How can a binder grip a surface where greasy side chains lie among charged and polar ones? It must cover the nonpolar groups while finding partners for any polar groups it shuts off from water. That is the problem posed by this site on peptidyl-tRNA hydrolase from Pseudomonadota, and our binder is a nanobody of 112 residues.

The target sequence: MSHDSMTPAGTATARRIIVVYRADLPMMTRAKGEVQFGHAVAGLLHQTDAALFAAYMADGQPKISMEVGSLNDLLRIQAKAFRRGVTAFLVEDAAHTVFDQPTITCIGLGPMTKTDGNSITRGAKMRS

The starting nanobody: EVQLVESGGGLVQAGGSLRLSCVASGISLGRPFSAWYRQPPGNERDWVATIYGGETYNADSVKGRFTVSRDNAKNTLYLQMNSLEPEDTATYYCWDNRYRIWGQGTLVTVSS

Predicted starting complex, target first:
Amino acid sequence: MSHDSMTPAGTATARRIIVVYRADLPMMTRAKGEVQFGHAVAGLLHQTDAALFAAYMADGQPKISMEVGSLNDLLRIQAKAFRRGVTAFLVEDAAHTVFDQPTITCIGLGPMTKTDGNSITRGAKMRS
Amino acid sequence: EVQLVESGGGLVQAGGSLRLSCVASGISLGRPFSAWYRQPPGNERDWVATIYGGETYNADSVKGRFTVSRDNAKNTLYLQMNSLEPEDTATYYCWDNRYRIWGQGTLVTVSS
Repeated sequence: MSHDSMTPAGTATARRIIVVYRADLPMMTRAKGEVQFGHAVAGLLHQTDAALFAAYMADGQPKISMEVGSLNDLLRIQAKAFRRGVTAFLVEDAAHTVFDQPTITCIGLGPMTKTDGNSITRGAKMRS
Repeated sequence: EVQLVESGGGLVQAGGSLRLSCVASGISLGRPFSAWYRQPPGNERDWVATIYGGETYNADSVKGRFTVSRDNAKNTLYLQMNSLEPEDTATYYCWDNRYRIWGQGTLVTVSS
């Protein structure tokens, strides 16, 4: 009988996506945040090669939500991702009623190893 | 063909200034997010400054000394570098986030 195990989230080999939000957008509602997460995942997976995509799916698609203080912090995270060869996707929301102008809201990272995730997101907090 | 070409690098004494240019062809630098990065000798490429819409953002190490700007009519991104220090010695690269491309780089050497 085939083994039907999932790779546990958080193991060193399990690939994860991390989405990091800005904490400095007071009009970021829960529902809008959920949509931003969706944009991040879609943008990342669109850029993900077939082998990495298959591995991520086999790992059970682990996803983590984190936050940092500002857009500057997201730009630093993007730079760290570049240095490690990890895919990064800055989400720009064209919302009309909450944000008067297009606004970068979060960055998607990965799929990537736990080691890369820890290195790239050092200093970010888990979103509760 | 889509290209970014940096220029304006050279040798400058500590405390001096330089202005770097990044000219885009085959793409527009318009509202999309464009940035300067740098790679010091023997080190990794690191973020310097970003312009996004009408706003600019700087790494802490260059805050107050470097200014990024854009001339849409010339399809050119600029980096004005003032109060240069030996630690600013690096190859400087232009990055366009929409097309996810790098320029070829321009070398800045700051002598003490």

All structures and binding changes here are computed predictions, not observations. Numbering runs sequentially along each chain rather than by an antibody scheme. Every mutation is in the binder, and each mutant is built from and compared with the baseline, the best design so far.

## G53R

Does G53R improve predicted binding over the starting design? No, it is on a par. In CDR2, glycine has no lasting contact, whereas arginine hydrogen-bonds to target Q101 and lies against Q101 and P102. The added contacts bring no evident benefit, so the baseline stays.

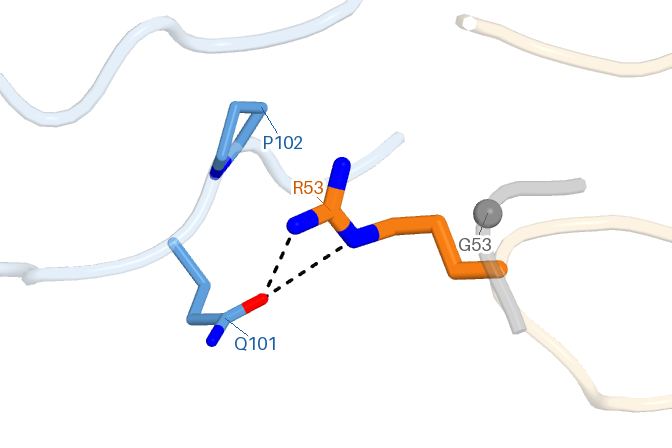
G53R beside target Q101 and P102, with the old side chain in gray, the new one in orange and target residues in blue. Throughout, dashed lines are the polar contacts of just the one model drawn; the discussion ignores those that don't recur across predictions.

## F33W+Y57M

Would F33W+Y57M count as affinity maturation? No, it erodes predicted affinity severely. In the baseline, F33 of CDR1 rests on target L75, Q78, L90 and I104, while Y57 of CDR2 covers target L71, N72 and L75. The mutant cannot be placed reliably and is dropped. Tryptophan may be too bulky, or methionine a poor substitute for a ring.

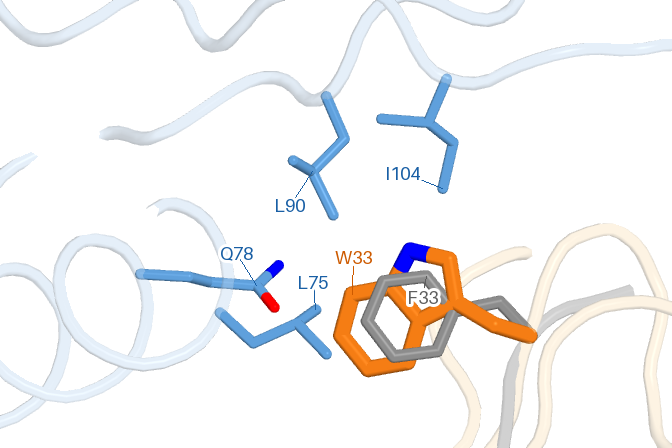
F33W laid onto the earlier pose, among target L75, Q78, L90 and I104.

## W95V

Does W95V hold onto the target as well as before? No, it is predicted to hold less well. W95 in CDR3 lies against target F82, and a small, branched valine probably cannot replace that broad aromatic face, although the mutant's binding geometry is uncertain. We keep tryptophan.

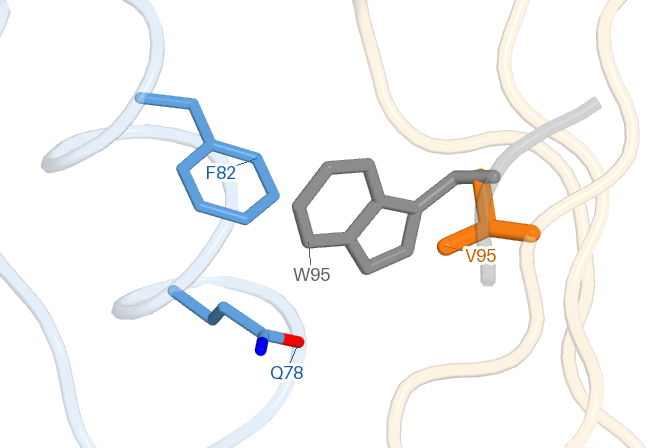
W95V with target Q78 and F82.

## Y52F+R100S

What affinity change should we expect from Y52F+R100S? A large predicted decrease. Y52 in CDR2 touches target I104 and hydrogen-bonds to E92, and phenylalanine lacks its hydroxyl. R100 in CDR3 reaches target Q47 and the backbone of A88, probably too far for serine. With two mutations and no trustworthy pose, we cannot divide the blame, and neither is kept.

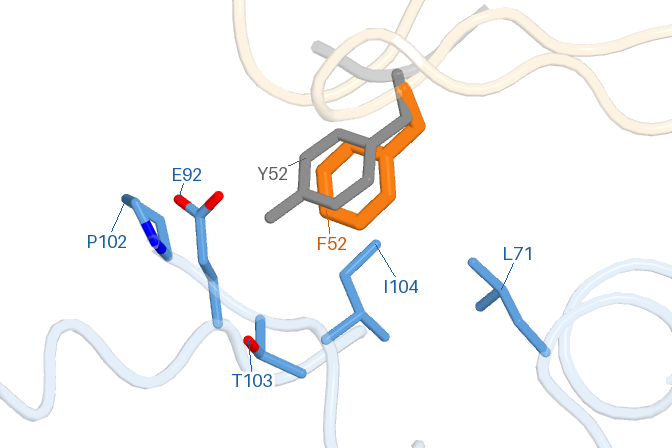
Y52F laid onto the earlier pose, with target L71, E92, P102, T103 and I104.

## F33L

Is F33L expected to keep, gain or lose binding? It is likely to gain. Phenylalanine touches target L75, Q78, L90 and I104, while leucine retains only I104, so the contacts alone do not explain the improvement. Perhaps a smaller hydrophobic side chain lets its neighbours settle more comfortably. F33L enters the baseline.

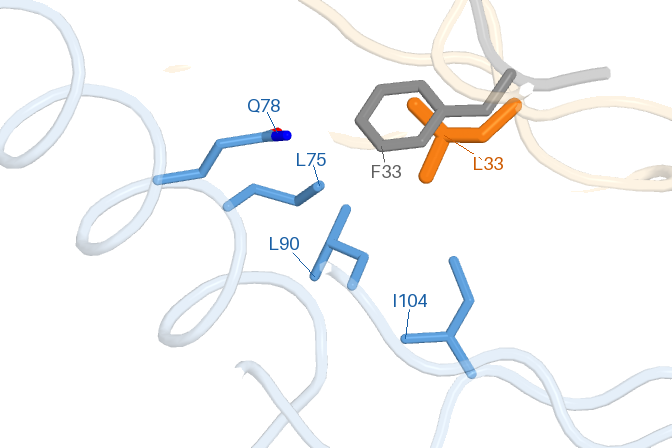
F33L among target L75, Q78, L90 and I104.

## Y57H+N97Q

Compared with this baseline, does Y57H+N97Q bind better? No, predicted binding declines. H57 only grazes target N72, giving up tyrosine's hold on L71 and L75. In CDR3, Q97 trades a hydrogen bond to target Q78 for one to the L90 backbone, and also reaches I104.

Elsewhere, binder Y37 and W95 leave target F82, and binder D60 loses its salt bridge to target R76. New hydrogen bonds from binder Y37, and binder R45 moving against F82, apparently fail to compensate. The pair is set aside.

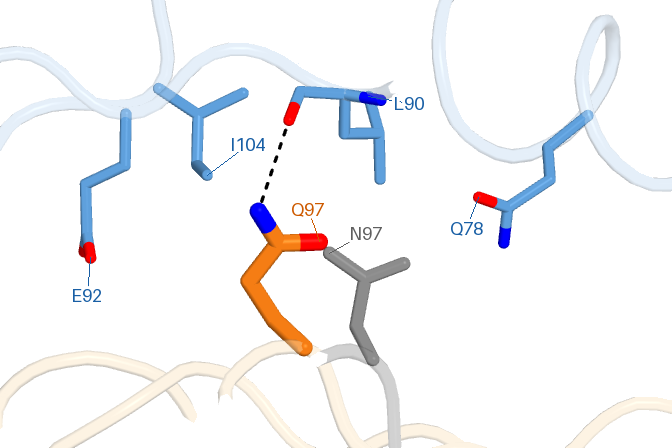
N97Q with target Q78, L90, E92 and I104.

## Y52M+R100F

Would Y52M+R100F mature affinity? No, computed affinity falls sharply, and the baseline stands. Methionine cannot reproduce the tyrosine hydroxyl's bond to target E92. Phenylalanine has no side-chain donor for the target A88 backbone, which R100 bonds to while lying along Q47 and F89. Either loss could matter, but no dependable pose emerges to tell us.

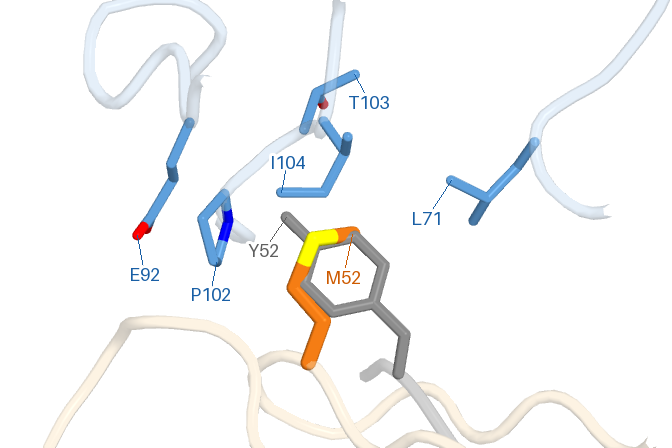
Y52M with target L71, E92, P102, T103 and I104.

## S34M+R100Q

Does S34M+R100Q hold on as well as the baseline? Yes, and it is predicted to hold even better. Position 34 in CDR1 has no stable target contact before or after. Q100 stays against target Q47 but gives up F89 and the A88 backbone bond, while binder L33 gains target L90. Methionine might adjust CDR1 from within, or glutamine might suit the site better than a charged arginine. We cannot separate them, and both are carried forward.

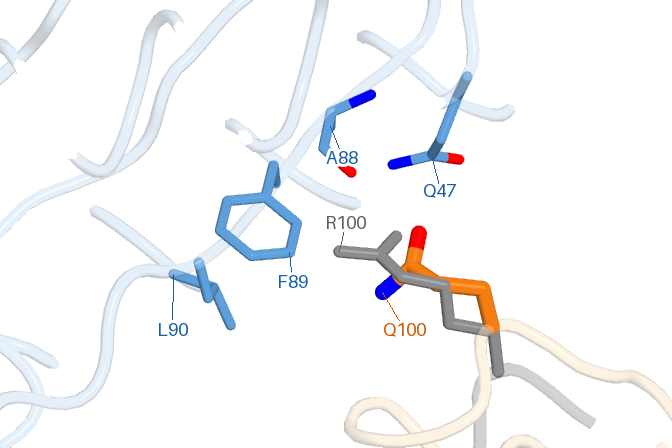
R100Q with target Q47, A88, F89 and L90.

## R31L+L33S

What is the expected affinity change for R31L+L33S? A steep decrease. In CDR1, R31 only brushes target E92, Q101 and P102, and L31 makes no lasting contact. S33 exchanges leucine's packing against target L90 and I104 for hydrogen bonds to E92. Binder N97 also bonds to that glutamate, while binder Y52 loses its bond to it. The new polar contacts seem a poor trade for hydrophobic cover and the tyrosine bond, so the baseline remains.

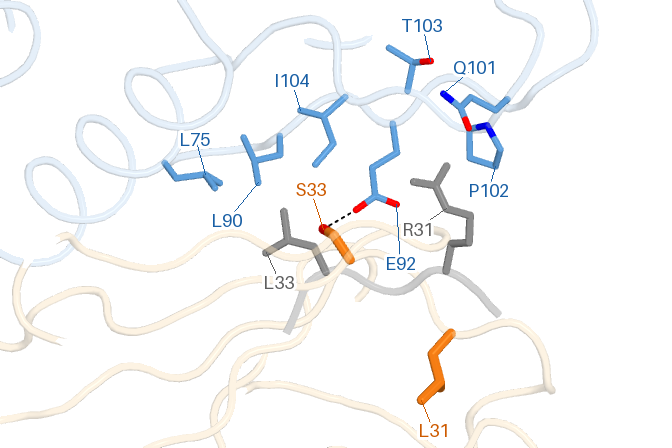
R31L+L33S with target residues including L90, E92, Q101, P102 and I104.

## Y52Q+Y57W

Should Y52Q+Y57W keep, gain or lose binding? It is predicted to lose a great deal. The nanobody adopts a different pose: position 52 leaves target E92 and I104 to skim A94, and position 57 leaves the target's L71, N72 and L75 for H96 and P102. This suggests that one or both tyrosines help set the binder's orientation, and both stay.

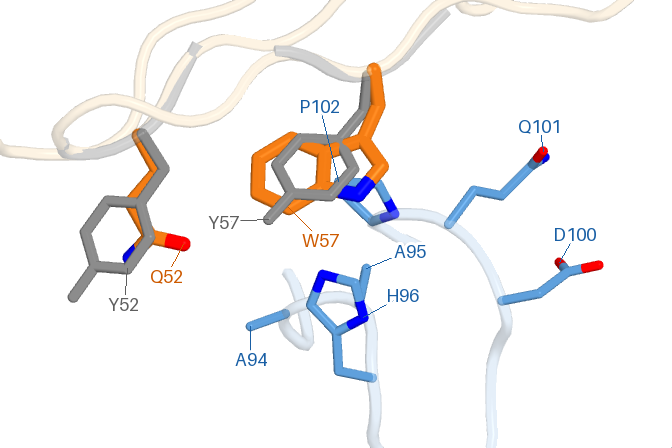
Y52Q+Y57W with the old binder laid onto the new pose, near target residues including A94, H96 and P102.

## N97L

Does N97L improve on the baseline? No, modelled binding declines greatly. Leucine is close to asparagine in size and still touches target L90, but it cannot make the hydrogen bond to target Q78. Binder L33 also loses contact with L90. Even beside a hydrophobic residue, this position appears to need a polar group, so N97 stays.

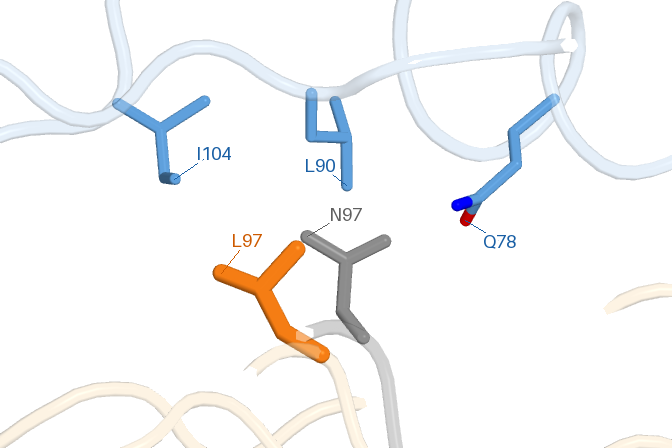
N97L with target Q78, L90 and I104.

## Y57H

Is Y57H alone an affinity-maturing mutation? No, it erodes predicted affinity badly. Histidine still meets target L71 and L75 and now hydrogen-bonds to N72, so the local contacts hardly explain the drop. Farther off, binder Y37 gains a bond to target Q78, while binder Y52 loses its bond to target E92. A smaller, more polar ring may cover the leucines poorly and shift CDR2. We discard it.

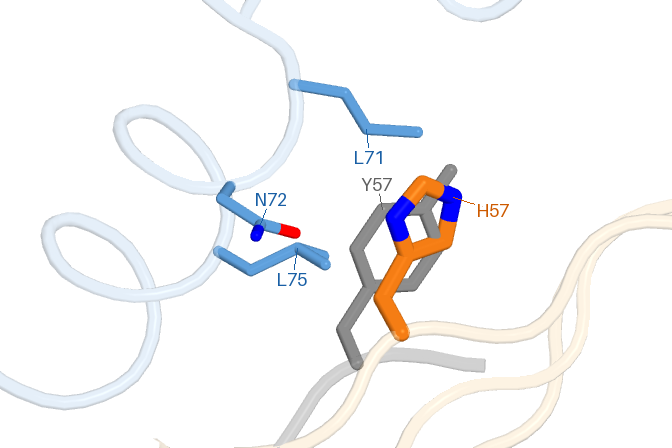
Y57H against target L71, N72 and L75.

## Y52R+N97M

Does Y52R+N97M preserve the baseline's hold? No, it is predicted to hold far less well, and it is dropped. The pair replaces the side chains that hydrogen-bond to target E92 and Q78. Arginine could in principle pair with the glutamate, but no credible pose supports that idea or shows which mutation costs more.

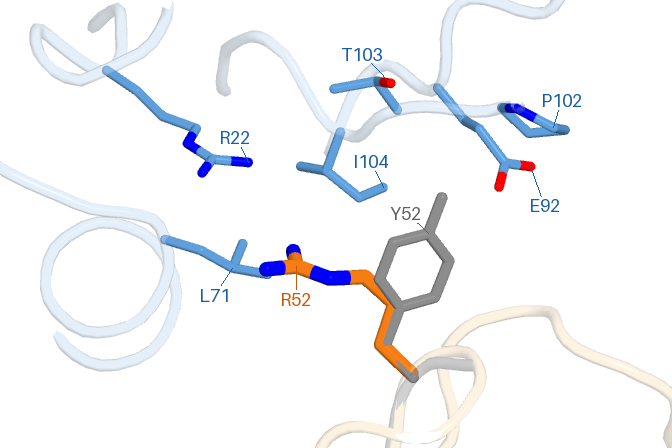
Y52R laid onto the earlier pose, with target residues including R22, L71, E92 and I104.

## G53N+R98K

What affinity change is expected from G53N+R98K? None to speak of. N53 adds a hydrogen bond to the target P102 backbone where glycine had none, and position 98 in CDR3 engages the target with neither side chain. Binder Y52 picks up target L71 as binder W47 lets go of target R76. These shifts may cancel or simply matter little, and the baseline is unchanged.

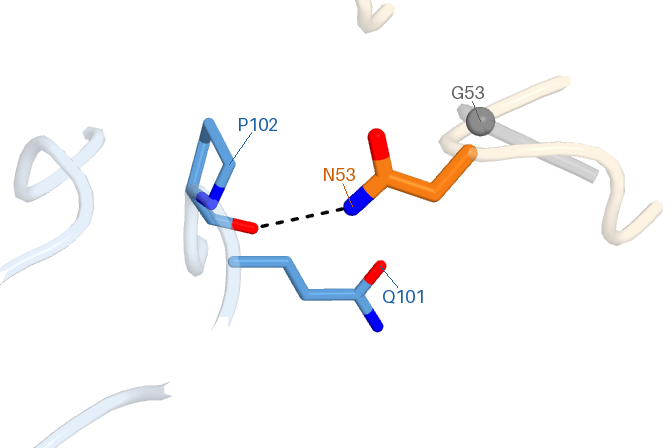
G53N beside target Q101 and P102.

## T50L+Q100Y

Would you expect T50L+Q100Y to keep, gain or lose binding? It is likely to lose heavily. T50 in CDR2 sits against target L75, and Q100 against target Q47. Both replacements are larger, so crowding is plausible, but the mutant's placement is too uncertain to confirm it. Neither goes forward.

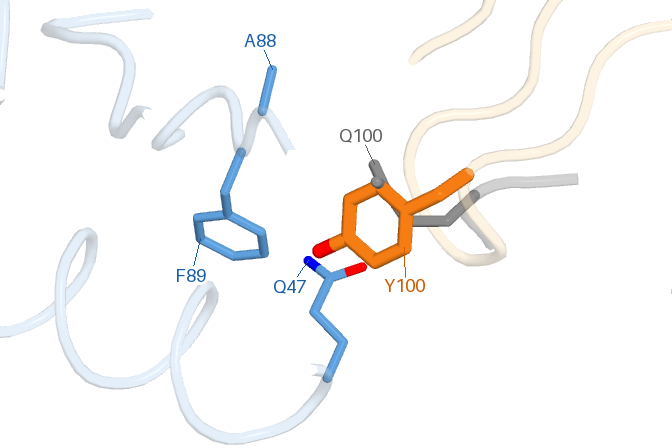
Q100Y with target Q47, A88 and F89.

## G53R+Y57F

Does G53R+Y57F bind better than the baseline? Yes, predicted binding improves. Unlike glycine, R53 leans on target Q101 and hydrogen-bonds to it. F57 keeps tyrosine's contacts with target L71, N72 and L75, suggesting that the hydroxyl is dispensable here. It is tempting to credit Y57F, since G53R alone is neutral in the starting design, but the background has changed. Both join the baseline.

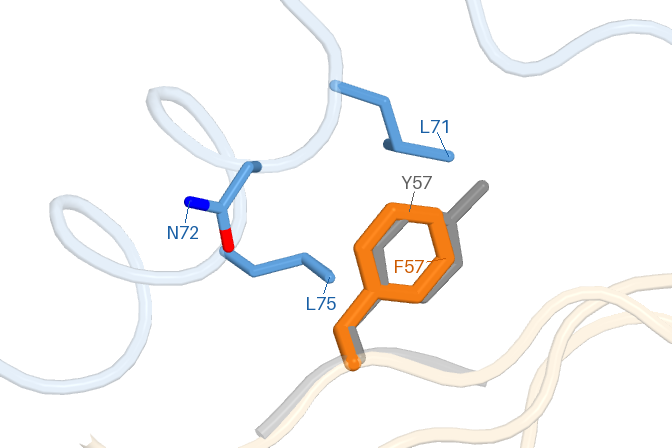
Y57F against target L71, N72 and L75.

## N58Y+Y99S

Would N58Y+Y99S qualify as affinity maturation? No, predicted affinity stays flat. Neither original residue has a firm contact in the baseline; Y58 in CDR2 just grazes target R76, and S99 in CDR3 remains unengaged. Binder R53 swaps its hydrogen bond to target Q101 for a salt bridge with E92 and contact with P102. Meanwhile, binder L33 loses target I104, and binder N97 loses its bond to the target L90 backbone. The exchange seems even, and we keep the baseline.

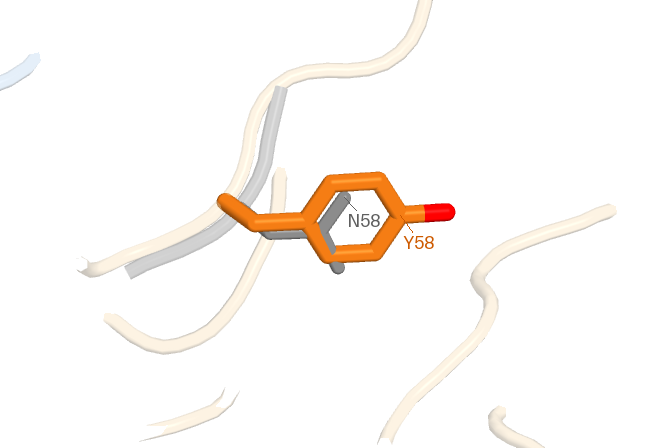
N58Y, with no target residue near enough to draw.

## Y99S

Does Y99S alone hold on as well as before? Yes, just as well, by prediction. Neither tyrosine nor serine makes a persistent target contact here, which probably explains why the ring can go without cost. The mutation is not adopted.

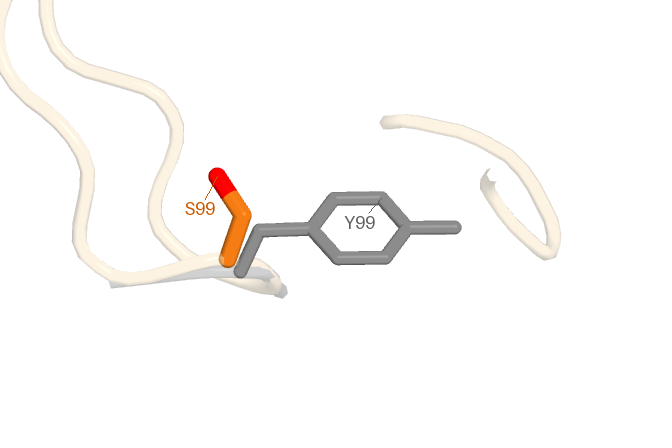
Y99S, with no target residue close enough to appear.

## P32T+R98K

What is the expected change in affinity for P32T+R98K? Essentially none. P32 in CDR1 rests against target E92, and threonine gives up that contact, apparently at little cost. Position 98 keeps its positive charge and still has no partner on the target. The baseline stands.

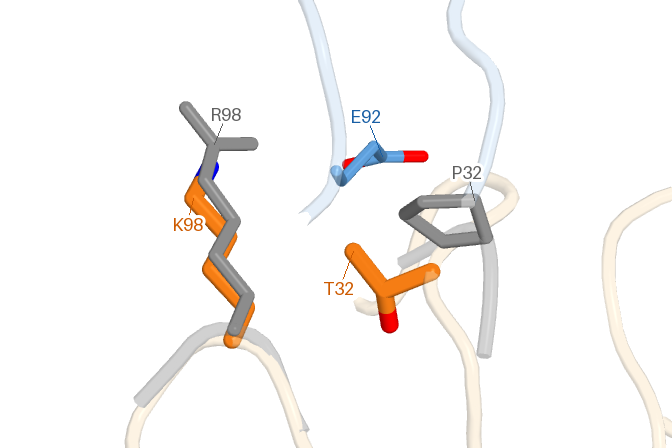
P32T+R98K with target E92.

## What does this target want?

The best design overall carries F33L+S34M+G53R+Y57F+R100Q. It is predicted to bind far better than the start, and its interface is modelled with confidence.

Its sequence: EVQLVESGGGLVQAGGSLRLSCVASGISLGRPLMAWYRQPPGNERDWVATIYRGETFNADSVKGRFTVSRDNAKNTLYLQMNSLEPEDTATYYCWDNRYQIWGQGTLVTVSS

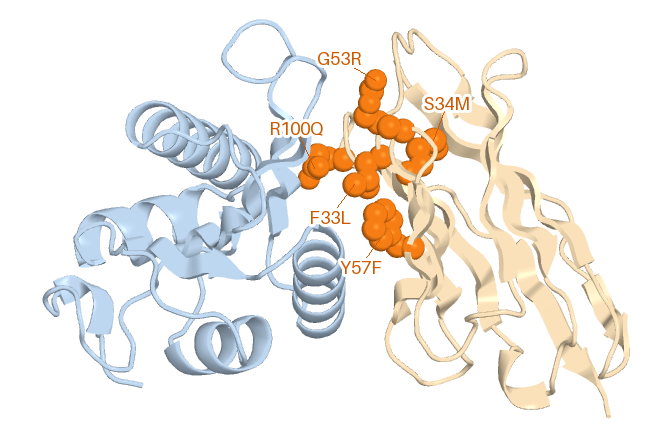
The final complex, with the target in pale blue, the binder in pale orange and side chains that differ from the start as orange spheres.

The predictions favor well-fitted hydrophobic cover: leucine at binder position 33 over target L90 and I104, a phenyl ring at 57 over target L71 and L75, and tryptophan at 95 against target F82. The binder's framework adds Y37 and W102 around F82, and salt bridges from E44 and D46 to target R83 and from D60 to target R76, though no mutant tests these residues directly.

They also favor polar groups in particular places. Binder position 97 does best with asparagine, able to bond to target Q78 or the L90 backbone. Position 52 appears to need tyrosine, which combines packing with a bond to target E92; every replacement fares far worse, although each comes with a second mutation. At the edges, binder R53 meets target Q101 and binder Q100 meets target Q47, each arriving as half of a beneficial pair.

The predictions argue against histidine at 57, valine at 95 and leucine at 97, and, from paired mutations only, against tryptophan or serine at 33. The changes tried at 32, 58, 98 and 99 offer little. Above all, they discourage giving up snug nonpolar packing or the tyrosine bond to target E92 merely to add hydrogen bonds elsewhere.